# A nanobody against bacterial glutaredoxin, mutation by mutation

The starting design is a nanobody (VHH) that rests against a bacterial glutaredoxin using its three CDR loops and part of its framework. Every structure and binding outcome here is predicted from modelled complexes of the two proteins, and none is measured.

Target sequence: MAEIEMYTKGFCGYCFAAKRLLKKKSLPFTEVPIDRDPGLREEMIQRSGRFTVPQIFINGQPIGGYTEISSLEQSGQLDILLTAE

Starting nanobody: QVQLQESGGGLVQAGGSLRLSCTTSGFTSGVRELSWFRQAPGEEREFVGAIDLKLDSLDYADSVKGRFTISRDNAKNTFYLQMNSLKTEDTAVYYCAKSSAVYSLLFLRPKIYWGQGTQVTVSS

A model of the two together, with the target as the first chain:
């Protein structure tokens, strides 16, 4: 089972879009809201090399943000990645 | 090698304005995000704001929202931090940073380039 983790913040349109994509595919994920803890943004940066939300991790590996997960979904690669055998 | 250089720091009175510049030497394909950070003595480095170059979207720390603005030139070799309504709490060394994505298979291999910093001192 793939574990999905997403760093987010409030008032973030692309966070909403990324969550909506995962929800439409019935994919559970853990949300890490960074709004109240600057340490969580630093953690996101250390793990991904990116400064902004959303940032998505699959089995602990950074895949990027909304642009990247949307591209994976459109190409069919997201399903393959999540079921890797 | 890619280098980032900040300029435009200095001494300014509270309520004043200052514009910082960040210029690059060396080209790095795949640059995704540009950001400003700051660090006051004895404190951890603090995120100030960033721009996602692909989505053309901006994010700011709550402490500077409405007072600071990130922008860039048409050549995309320089980006700016316009700082208005400065407070003594804004005193810090300001760093620019540049993030590029390098993918191995489907996973991001992060690469961050940091500047040397420029001092901003806000006097009361």
């Amino acid at each position: 089972m793939a574990e999905i983790e997403m760093y987010t913040k409030g008032f973030c349109g692309y966070c909403f879009a990324a969550k909506r994509l995962l929800k439409k595919k019935s994919l559970p994920f853990t949300e890490v809201p960074i709004d109240r803890d600057p340490g969580l943004r630093e953690e996101m940066i250390q793990r991904s090399g990116r400064f902004t939300v959303p940032q998505i991790f699959i089995n602990g590996q950074p895949i990027g943000g909304y642009t990247e997960i949307s591209s994976l979904e459109q190409s069919g690669q997201l399903d393959i990645l999540l079921t890797a055998e | 090698q890619v280098q980032l250089q900040e300029s435009g720091g200095g001494l300014v009175q509270a309520g004043g304005s200052l514009r910082l510049s960040c210029t690059t030497s060396g080209f790095t394909s795949g640059v995704r995000e540009l950001s400003w950070f700051r660090q006051a003595p004895g404190e951890e480095r603090e995120f100030v704001g960033a721009i996602d170059l692909k989505l053309d979207s901006l994010d700011y720390a709550d402490s500077v929202k409405g007072r600071f603005t990130i922008s860039r030139d048409n050549a995309k070799n320089t980006f700016y931090l316009q700082m208005n309504s400065l407070k003594t709490e804004d005193t810090a060394v300001y760093y620019c940073a540049k993030s590029s994505a390098v993918y191995s298979l489907l996973f991001l291999r992060p690469k961050i380039y940091w500047g040397q910093g420029t001092q901003v001192t806000v006097s009361s």

Numbering runs sequentially along each chain and follows no antibody scheme.

At the center, a target loop presents Phe51 to the binder's Glu33, Ser35, Phe37, Ala97, Ser99 and Ile112. On one flank, Asp59 of CDR2 forms salt bridges with target Lys9 and Arg41. On another, Leu106, Phe107 and Leu108 of CDR3 lie across a target strand and neighboring helical residues. Arg32 of CDR1 pairs with target Glu68 and lies against target Arg50.

Each step mutates the best design so far, called the parent, and is judged against it.

## 1. D52S

Problem: What happens when D52S trades an acid in CDR2 for a small, neutral serine?

Solution: Predicted affinity decreases, so the parent stays. Binder Asp52 only grazes target Thr52, and serine makes no lasting contact. Nearby, target Glu68 switches its salt bridge from binder Arg32 to Lys54, and binder Glu33 stops packing against target Thr52. The aspartate may matter indirectly, by organizing its neighbors.

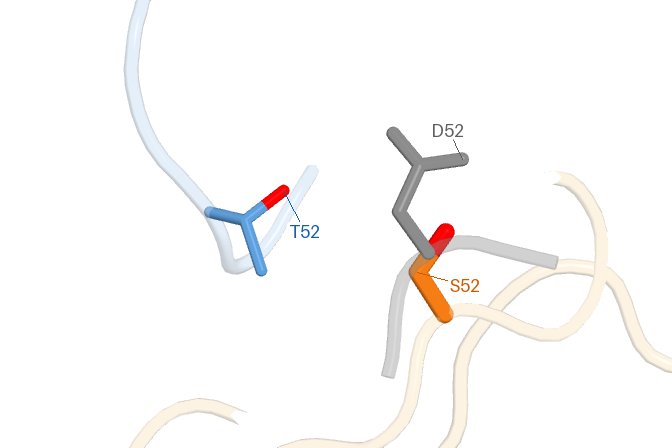
D52S beside target Thr52, with the old side chain in gray, the new one in orange and the target in blue. Only one of the repeated predictions is pictured each time, with dashes for its possible hydrogen bonds; a bond that most other predictions lack is treated as absent in the text.

## 2. L106F and L108E

Problem: How does CDR3 respond when L106F and L108E replace leucines with a ring and an acid?

Solution: The modelled interaction gets stronger, and both mutations carry forward. The contacts do not explain why. Binder Leu106 touches target Leu72, Gln77 and Leu81, whereas phenylalanine keeps only Leu81. Binder position 108 gives up target Arg50 and Pro62, although binder Pro110 now leans on that arginine.

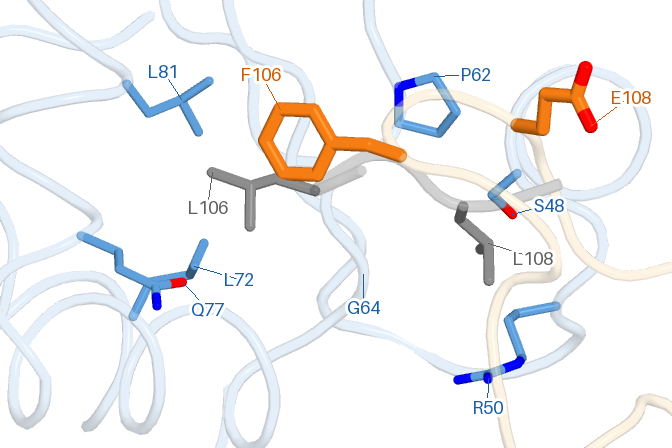
L106F and L108E with target Arg50, Pro62, Leu72, Gln77 and Leu81.

## 3. D59I

Problem: Can a hydrophobic side chain stand in for a CDR2 aspartate, as in D59I?

Solution: Computed binding goes down sharply, and the parent is kept. Isoleucine cannot reproduce the salt bridges from binder Asp59 to target Lys9 and Arg41. The variant has no reliable placement on the target, but losing the partner for those positive charges is a likely cause.

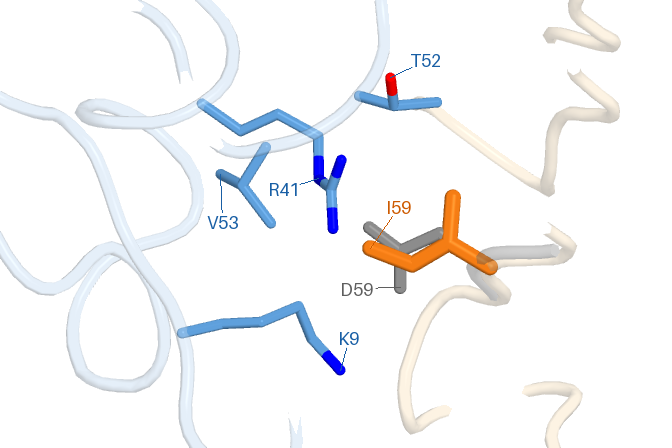
D59I overlaid on the parent's pose, near target Lys9 and Arg41.

## 4. R109Y

Problem: What does R109Y, an exchange of positive charge for an aromatic ring, do in CDR3?

Solution: It is expected to hurt and is left behind. Binder Arg109 hydrogen-bonds to the backbone of target Gln46 and rests on target Ser48 and Gly49. Tyrosine holds none of these, probably because its stiff ring cannot follow the path of a long, flexible arginine.

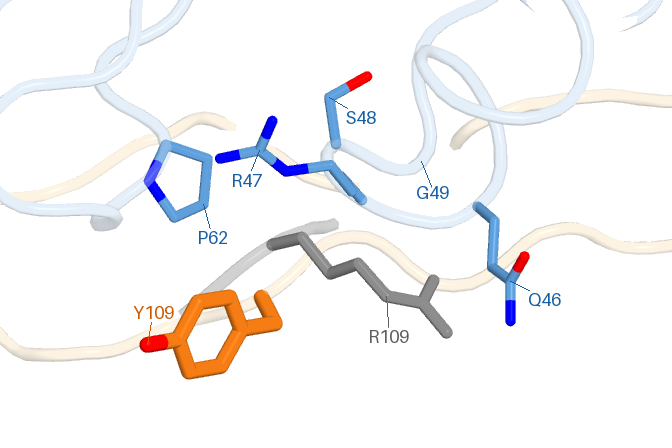
R109Y with target Gln46, Ser48 and Gly49.

## 5. E33D

Problem: E33D keeps a CDR1 charge while shortening its side chain by one carbon. What follows?

Solution: The modelled interaction gets weaker, so glutamate stays. Binder Glu33 packs along target Arg50, Phe51 and Thr52, hydrogen-bonding to the backbone of the latter two and to the threonine side chain. Aspartate keeps the arginine and phenylalanine but loses the threonine entirely, which suggests that reach matters here.

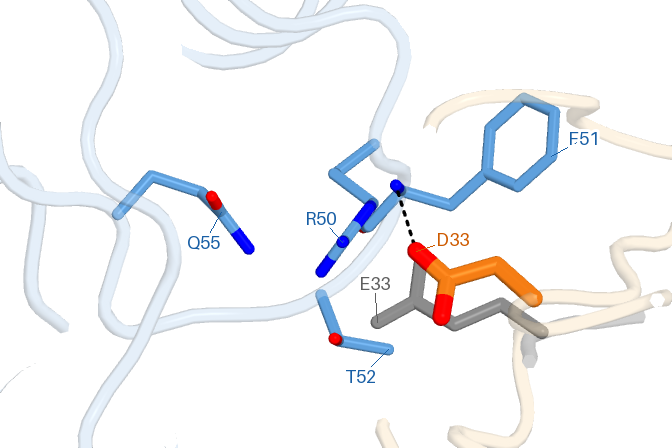
E33D against target Arg50, Phe51 and Thr52.

## 6. S99A and F107L

Problem: What comes of trimming two CDR3 side chains with S99A and F107L?

Solution: Computed binding goes down, and neither is kept. Binder Ala99 still touches target Phe51 but lacks the hydroxyl that bonds serine to the backbone of target Gly49. Binder Leu107 only brushes target Gln61, where phenylalanine packs. Either loss could be responsible.

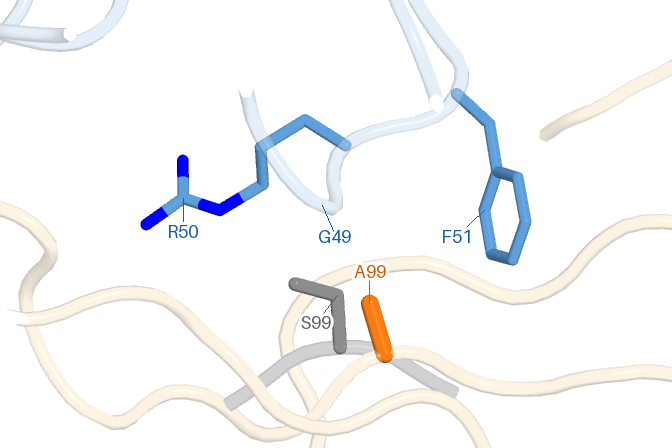
S99A with target Gly49, Arg50 and Phe51.

## 7. A50V, K54Q, L55F and S99T

Problem: How do A50V, K54Q and L55F in CDR2 fare alongside S99T in CDR3?

Solution: Together they are expected to hurt, and the parent stands. Binder Val50 adds target Thr52 to its Phe51 contact, and binder Phe55 keeps target Tyr14, but binder Gln54 nearly lets go of target Thr67. Binder Thr99 loses the bond to target Gly49 despite having a hydroxyl, perhaps because its extra methyl turns that group away. No single mutation can be blamed.

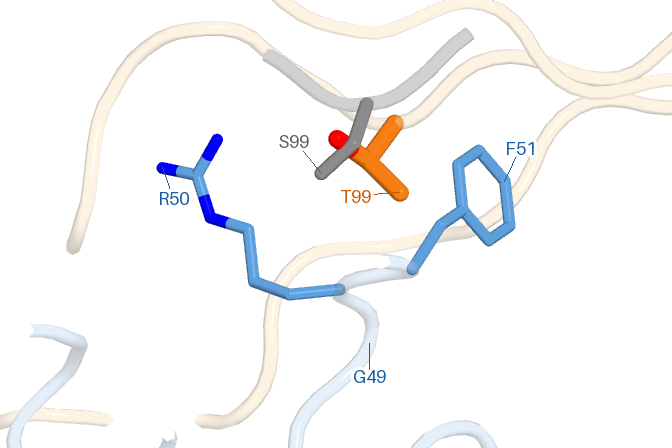
S99T beside target Gly49, Arg50 and Phe51.

## 8. E33D, K54R, Y103R and L105G

Problem: What if E33D, K54R, Y103R and L105G alter all three loops at once?

Solution: Predicted affinity decreases steeply, and the set is dropped. Binder Asp33 scarcely reaches target Phe51, and binder position 54 leaves target Thr67. Binder Arg103 replaces tyrosine's packing along target Pro62 to Gly64 with a hydrogen bond to that strand's backbone. Binder position 105 has no stable contact either way. E33D is unfavorable alone, and the other losses probably compound it.

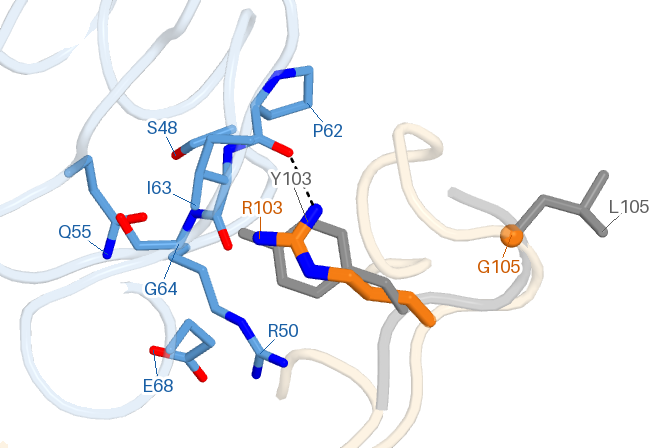
Y103R and L105G near target Pro62, Ile63 and Gly64.

## 9. S35F

Problem: What is the effect of S35F, which swaps a small CDR1 side chain for a large ring?

Solution: The modelled interaction gets much weaker, so serine remains. Binder Ser35 lines the pocket that receives target Phe51. The variant yields no trustworthy pose, but a ring here plausibly fills the space that the target's own ring needs.

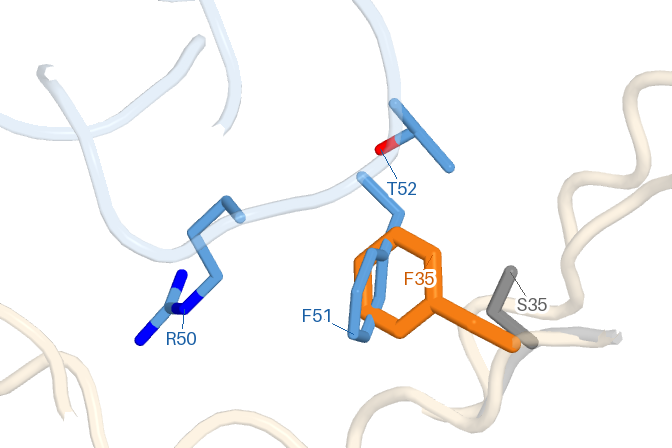
S35F superimposed on the parent's pose, with target Arg50, Phe51 and Thr52.

## 10. L55V and S99I

Problem: Where do the beta-branched replacements L55V in CDR2 and S99I in CDR3 lead?

Solution: Computed binding falls a long way, leaving the parent in place. Binder Leu55 normally meets target Tyr14, while binder Ser99 bonds to target Gly49 beside Phe51. The variant cannot be placed with confidence. Isoleucine lacks the hydroxyl and may crowd the pocket, though the shorter valine could contribute.

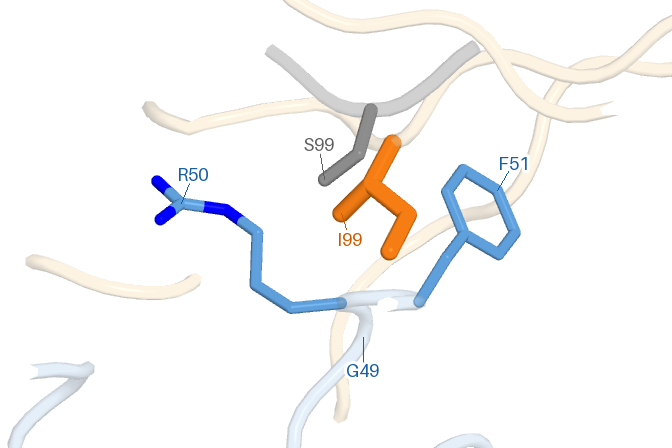
S99I laid over the parent's pose, beside target Gly49 and Phe51.

## 11. S57R, D59P, S99F and Y103F

Problem: What results from combining S57R and D59P in CDR2 with S99F and Y103F in CDR3?

Solution: The combination is expected to hurt badly and is set aside. In the parent, these positions respectively engage target Tyr14, Lys9 and Arg41, the Phe51 loop, and the strand around Ile63. With no dependable pose for the variant, the missing acid and the bulk at binder position 99 are only suspects.

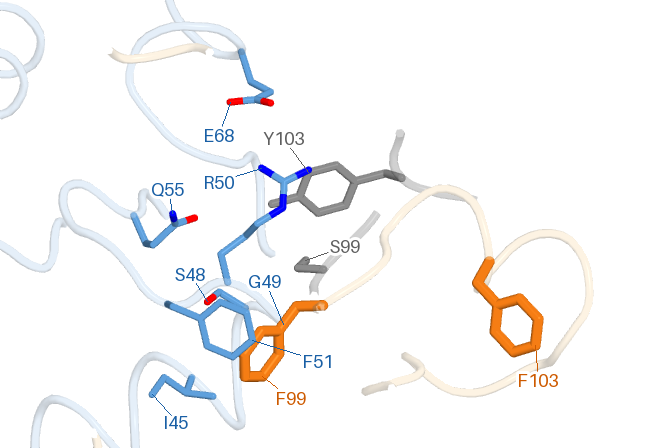
S99F and Y103F overlaid on the parent's pose, with target Gly49, Arg50, Phe51 and Glu68.

## 12. R32L

Problem: What happens when R32L puts a neutral leucine in place of a CDR1 arginine?

Solution: Predicted affinity increases, making this the new parent. Binder Arg32 bonds to target Thr67 and Glu68, but also holds its positive charge close to target Arg50. Leucine gives up those bonds and keeps the packing on Arg50, which now forms salt bridges with binder Glu33 and Asp52. Binder Leu55 also gains target Tyr66. Relief of charge repulsion appears to outweigh the lost bonds.

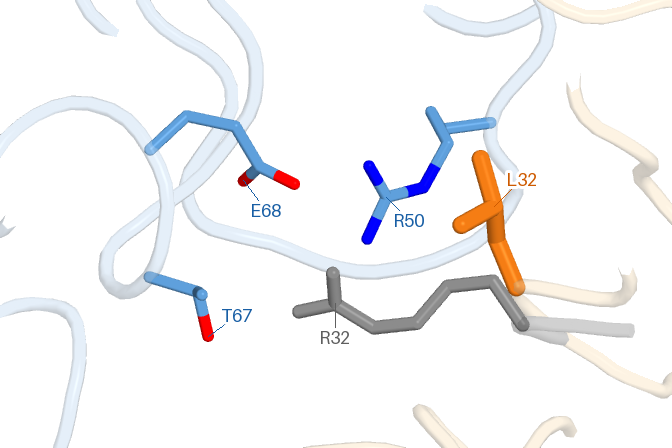
R32L with target Arg50, Thr67 and Glu68.

## 13. E33Y and P110D

Problem: E33Y removes an acid from CDR1 while P110D adds one to CDR3. What is the net effect?

Solution: Computed binding goes down heavily, and neither carries forward. Binder Glu33 grips target Arg50 through Thr52, and binder Pro110 rests on target Gly49 and Arg50. The variant's placement is uncertain. Tyrosine cannot make glutamate's salt bridge, a likely cost, though the proline change may also matter.

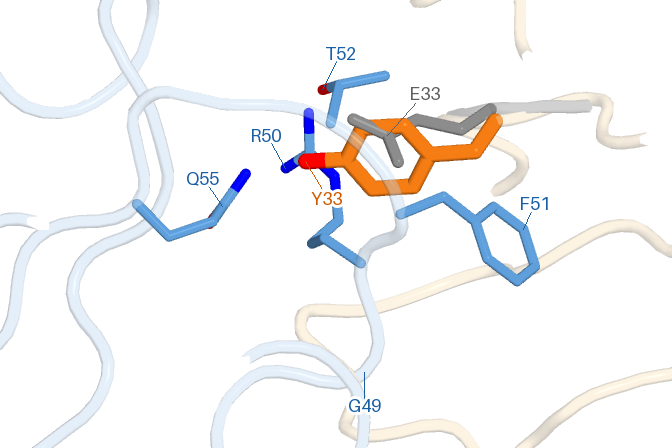
E33Y superimposed on the parent's pose, against target Arg50, Phe51 and Thr52.

## 14. L32P and D59Y

Problem: How does the design fare with L32P in CDR1 and D59Y in CDR2?

Solution: Predicted affinity decreases greatly, so the parent holds. Binder Pro32 loses leucine's contact with target Arg50, which also parts from binder Asp52. Binder Tyr59 settles on target Thr52 and Val53, abandoning the salt bridges to target Lys9 and Arg41. The new packing seems a poor substitute for paired charges.

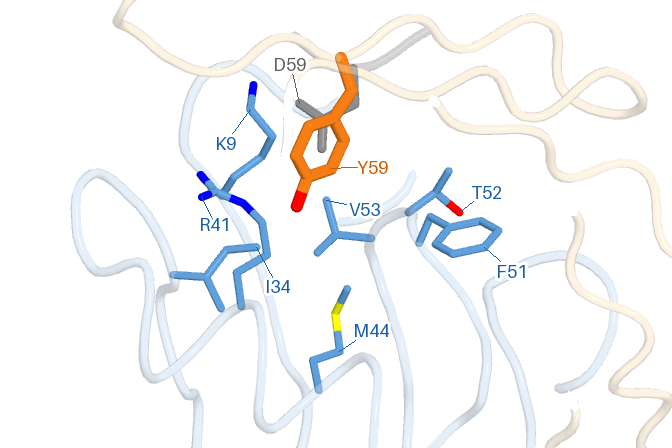
D59Y among target Lys9, Arg41, Thr52 and Val53.

## 15. D52Y

Problem: What does the longer, aromatic side chain of D52Y do for CDR2?

Solution: The modelled interaction gets weaker, and aspartate is retained. Tyrosine hydrogen-bonds to target Thr67 and Glu68 but forfeits the salt bridge to target Arg50, while binder Leu55 loses target Tyr66. Since serine is also unfavorable here, the negative charge itself probably matters.

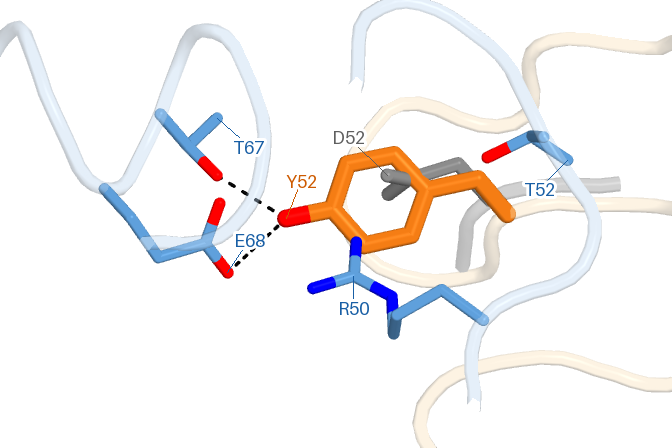
D52Y with target Arg50, Thr67 and Glu68.

## 16. L105G, F106L, E108L and P110G

Problem: What follows when L105G, F106L, E108L and P110G give CDR3 two glycines and return two of its starting leucines?

Solution: Computed binding goes up, and all four join the parent. Binder positions 106 and 108, both disengaged by now, regain the target: Leu106 covers target Leu72, Gln77 and Leu81, while Leu108 touches target Glu68 and pairs backbones with target Pro62. Binder Gly110 trades proline's packing for a backbone hydrogen bond with target Ser48, and binder position 105 stays free. Glycine's flexibility may let the loop settle, but the credit belongs to the group.

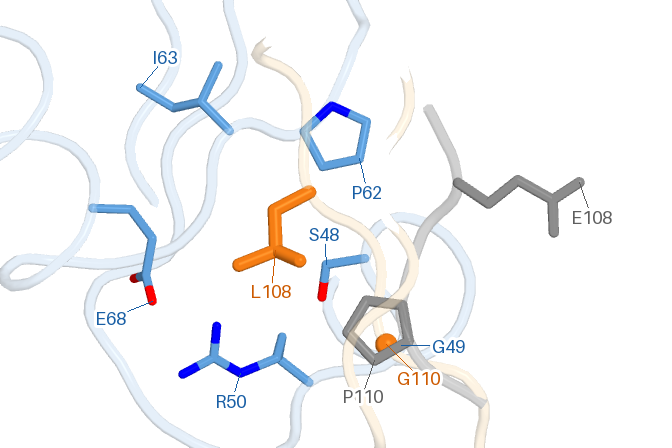
P110G and E108L with target Ser48, Pro62 and Glu68.

## 17. L32Q, E33D, F107N and L108H

Problem: How does the interface take the polar replacements L32Q and E33D in CDR1, with F107N and L108H in CDR3?

Solution: They are expected to hurt severely, and none is adopted. The binder shifts, its Gln32 leaving target Arg50 and its Asp33 only skimming the Phe51 loop. Binder Asn107 loses phenylalanine's hold on target Gln61 to Ile63 and Leu81, and binder His108 loses the bond to target Pro62. Loosening center and flank together probably explains the size of the drop.

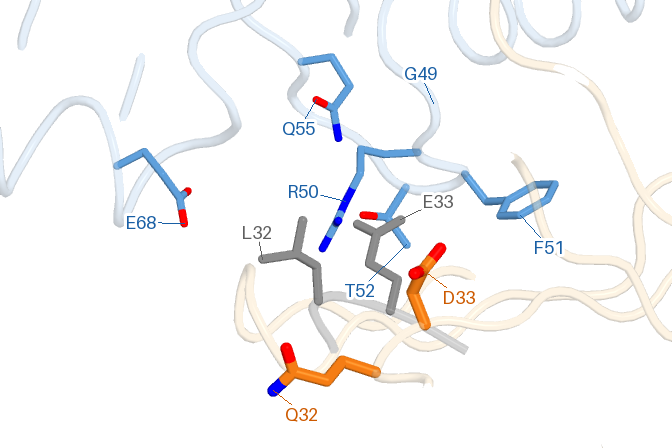
E33D and L32Q near target Gly49, Arg50, Phe51 and Thr52.

## 18. S99L and G110T

Problem: What if S99L and G110T enlarge two small CDR3 residues?

Solution: The modelled interaction gets far weaker, and the parent is unchanged. Binder Leu99 touches target Arg50 and Phe51 but loses serine's bond to target Gly49. Binder Thr110 bonds to that glycine instead of target Ser48. Binder Phe37, Phe107 and Leu108 each lose packing, suggesting that the added bulk disturbs the wider fit.

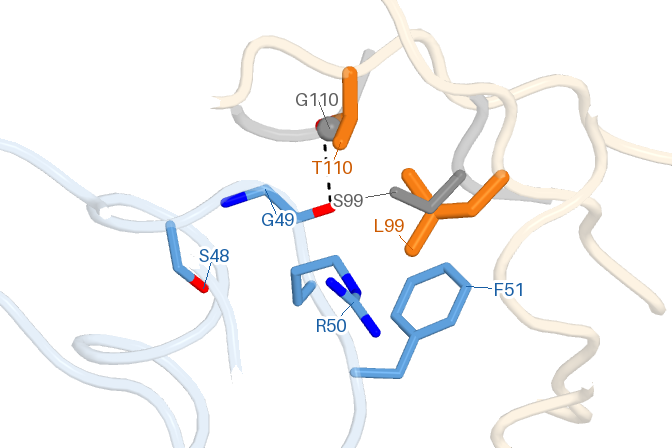
S99L and G110T along target Ser48, Gly49, Arg50 and Phe51.

## 19. S35L and L55M

Problem: What is the result of pairing S35L in CDR1 with L55M in CDR2?

Solution: Predicted affinity decreases, and the parent is retained. Binder Leu35 reaches target Ile45 as well as Phe51, but the nanobody moves, and its Leu32 and Glu33 lose target Arg50. Binder Met55 lacks leucine's contacts with target Tyr14 and Tyr66. As with S35F, crowding of the pocket is plausible, though methionine may share the blame.

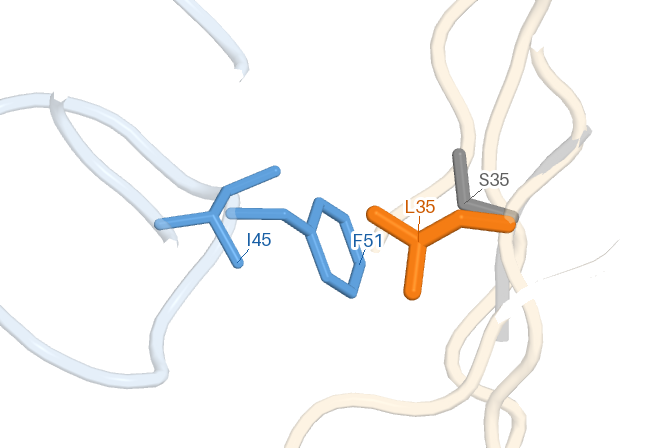
S35L with target Ile45 and Phe51, the parent laid onto the variant's pose.

## The best design

The design from step 16 ranks highest, with predicted binding far stronger than the start's and a confidently modelled interface. Because binder positions 106 and 108 return to leucine, its net mutations are R32L, L105G and P110G.

Final nanobody: QVQLQESGGGLVQAGGSLRLSCTTSGFTSGVLELSWFRQAPGEEREFVGAIDLKLDSLDYADSVKGRFTISRDNAKNTFYLQMNSLKTEDTAVYYCAKSSAVYSGLFLRGKIYWGQGTQVTVSS

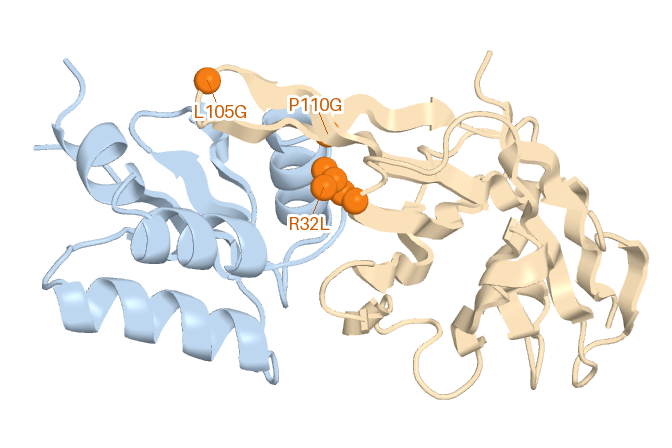
The whole final complex, with the target in pale blue, the binder in pale orange and the side chains that differ from the start as orange spheres.

## What this target wants

The predictions favor a pocket for target Phe51, with hydrophobic walls from binder Phe37 and Ile112 and small serines at binder positions 35 and 99. Ser99 also bonds to the target backbone, and every variant replacing it ranks lower, although each carries other mutations.

Around that pocket, they favor acids facing the target's positive charges: binder Asp59 for target Lys9 and Arg41, and binder Glu33 and Asp52 for target Arg50. Glutamate's length also lets it reach target Thr52. At binder position 32, neutral leucine is preferred to arginine.

On the flanks, the favored design sets binder Leu55 against the target's tyrosines and binder Leu106, Phe107 and Leu108 across its strand and helical patch, with glycines nearby, though that evidence comes from grouped mutations. The predictions argue against bulk in the central pocket, positive charge beside target Arg50, and giving up the acids' salt bridges for extra packing.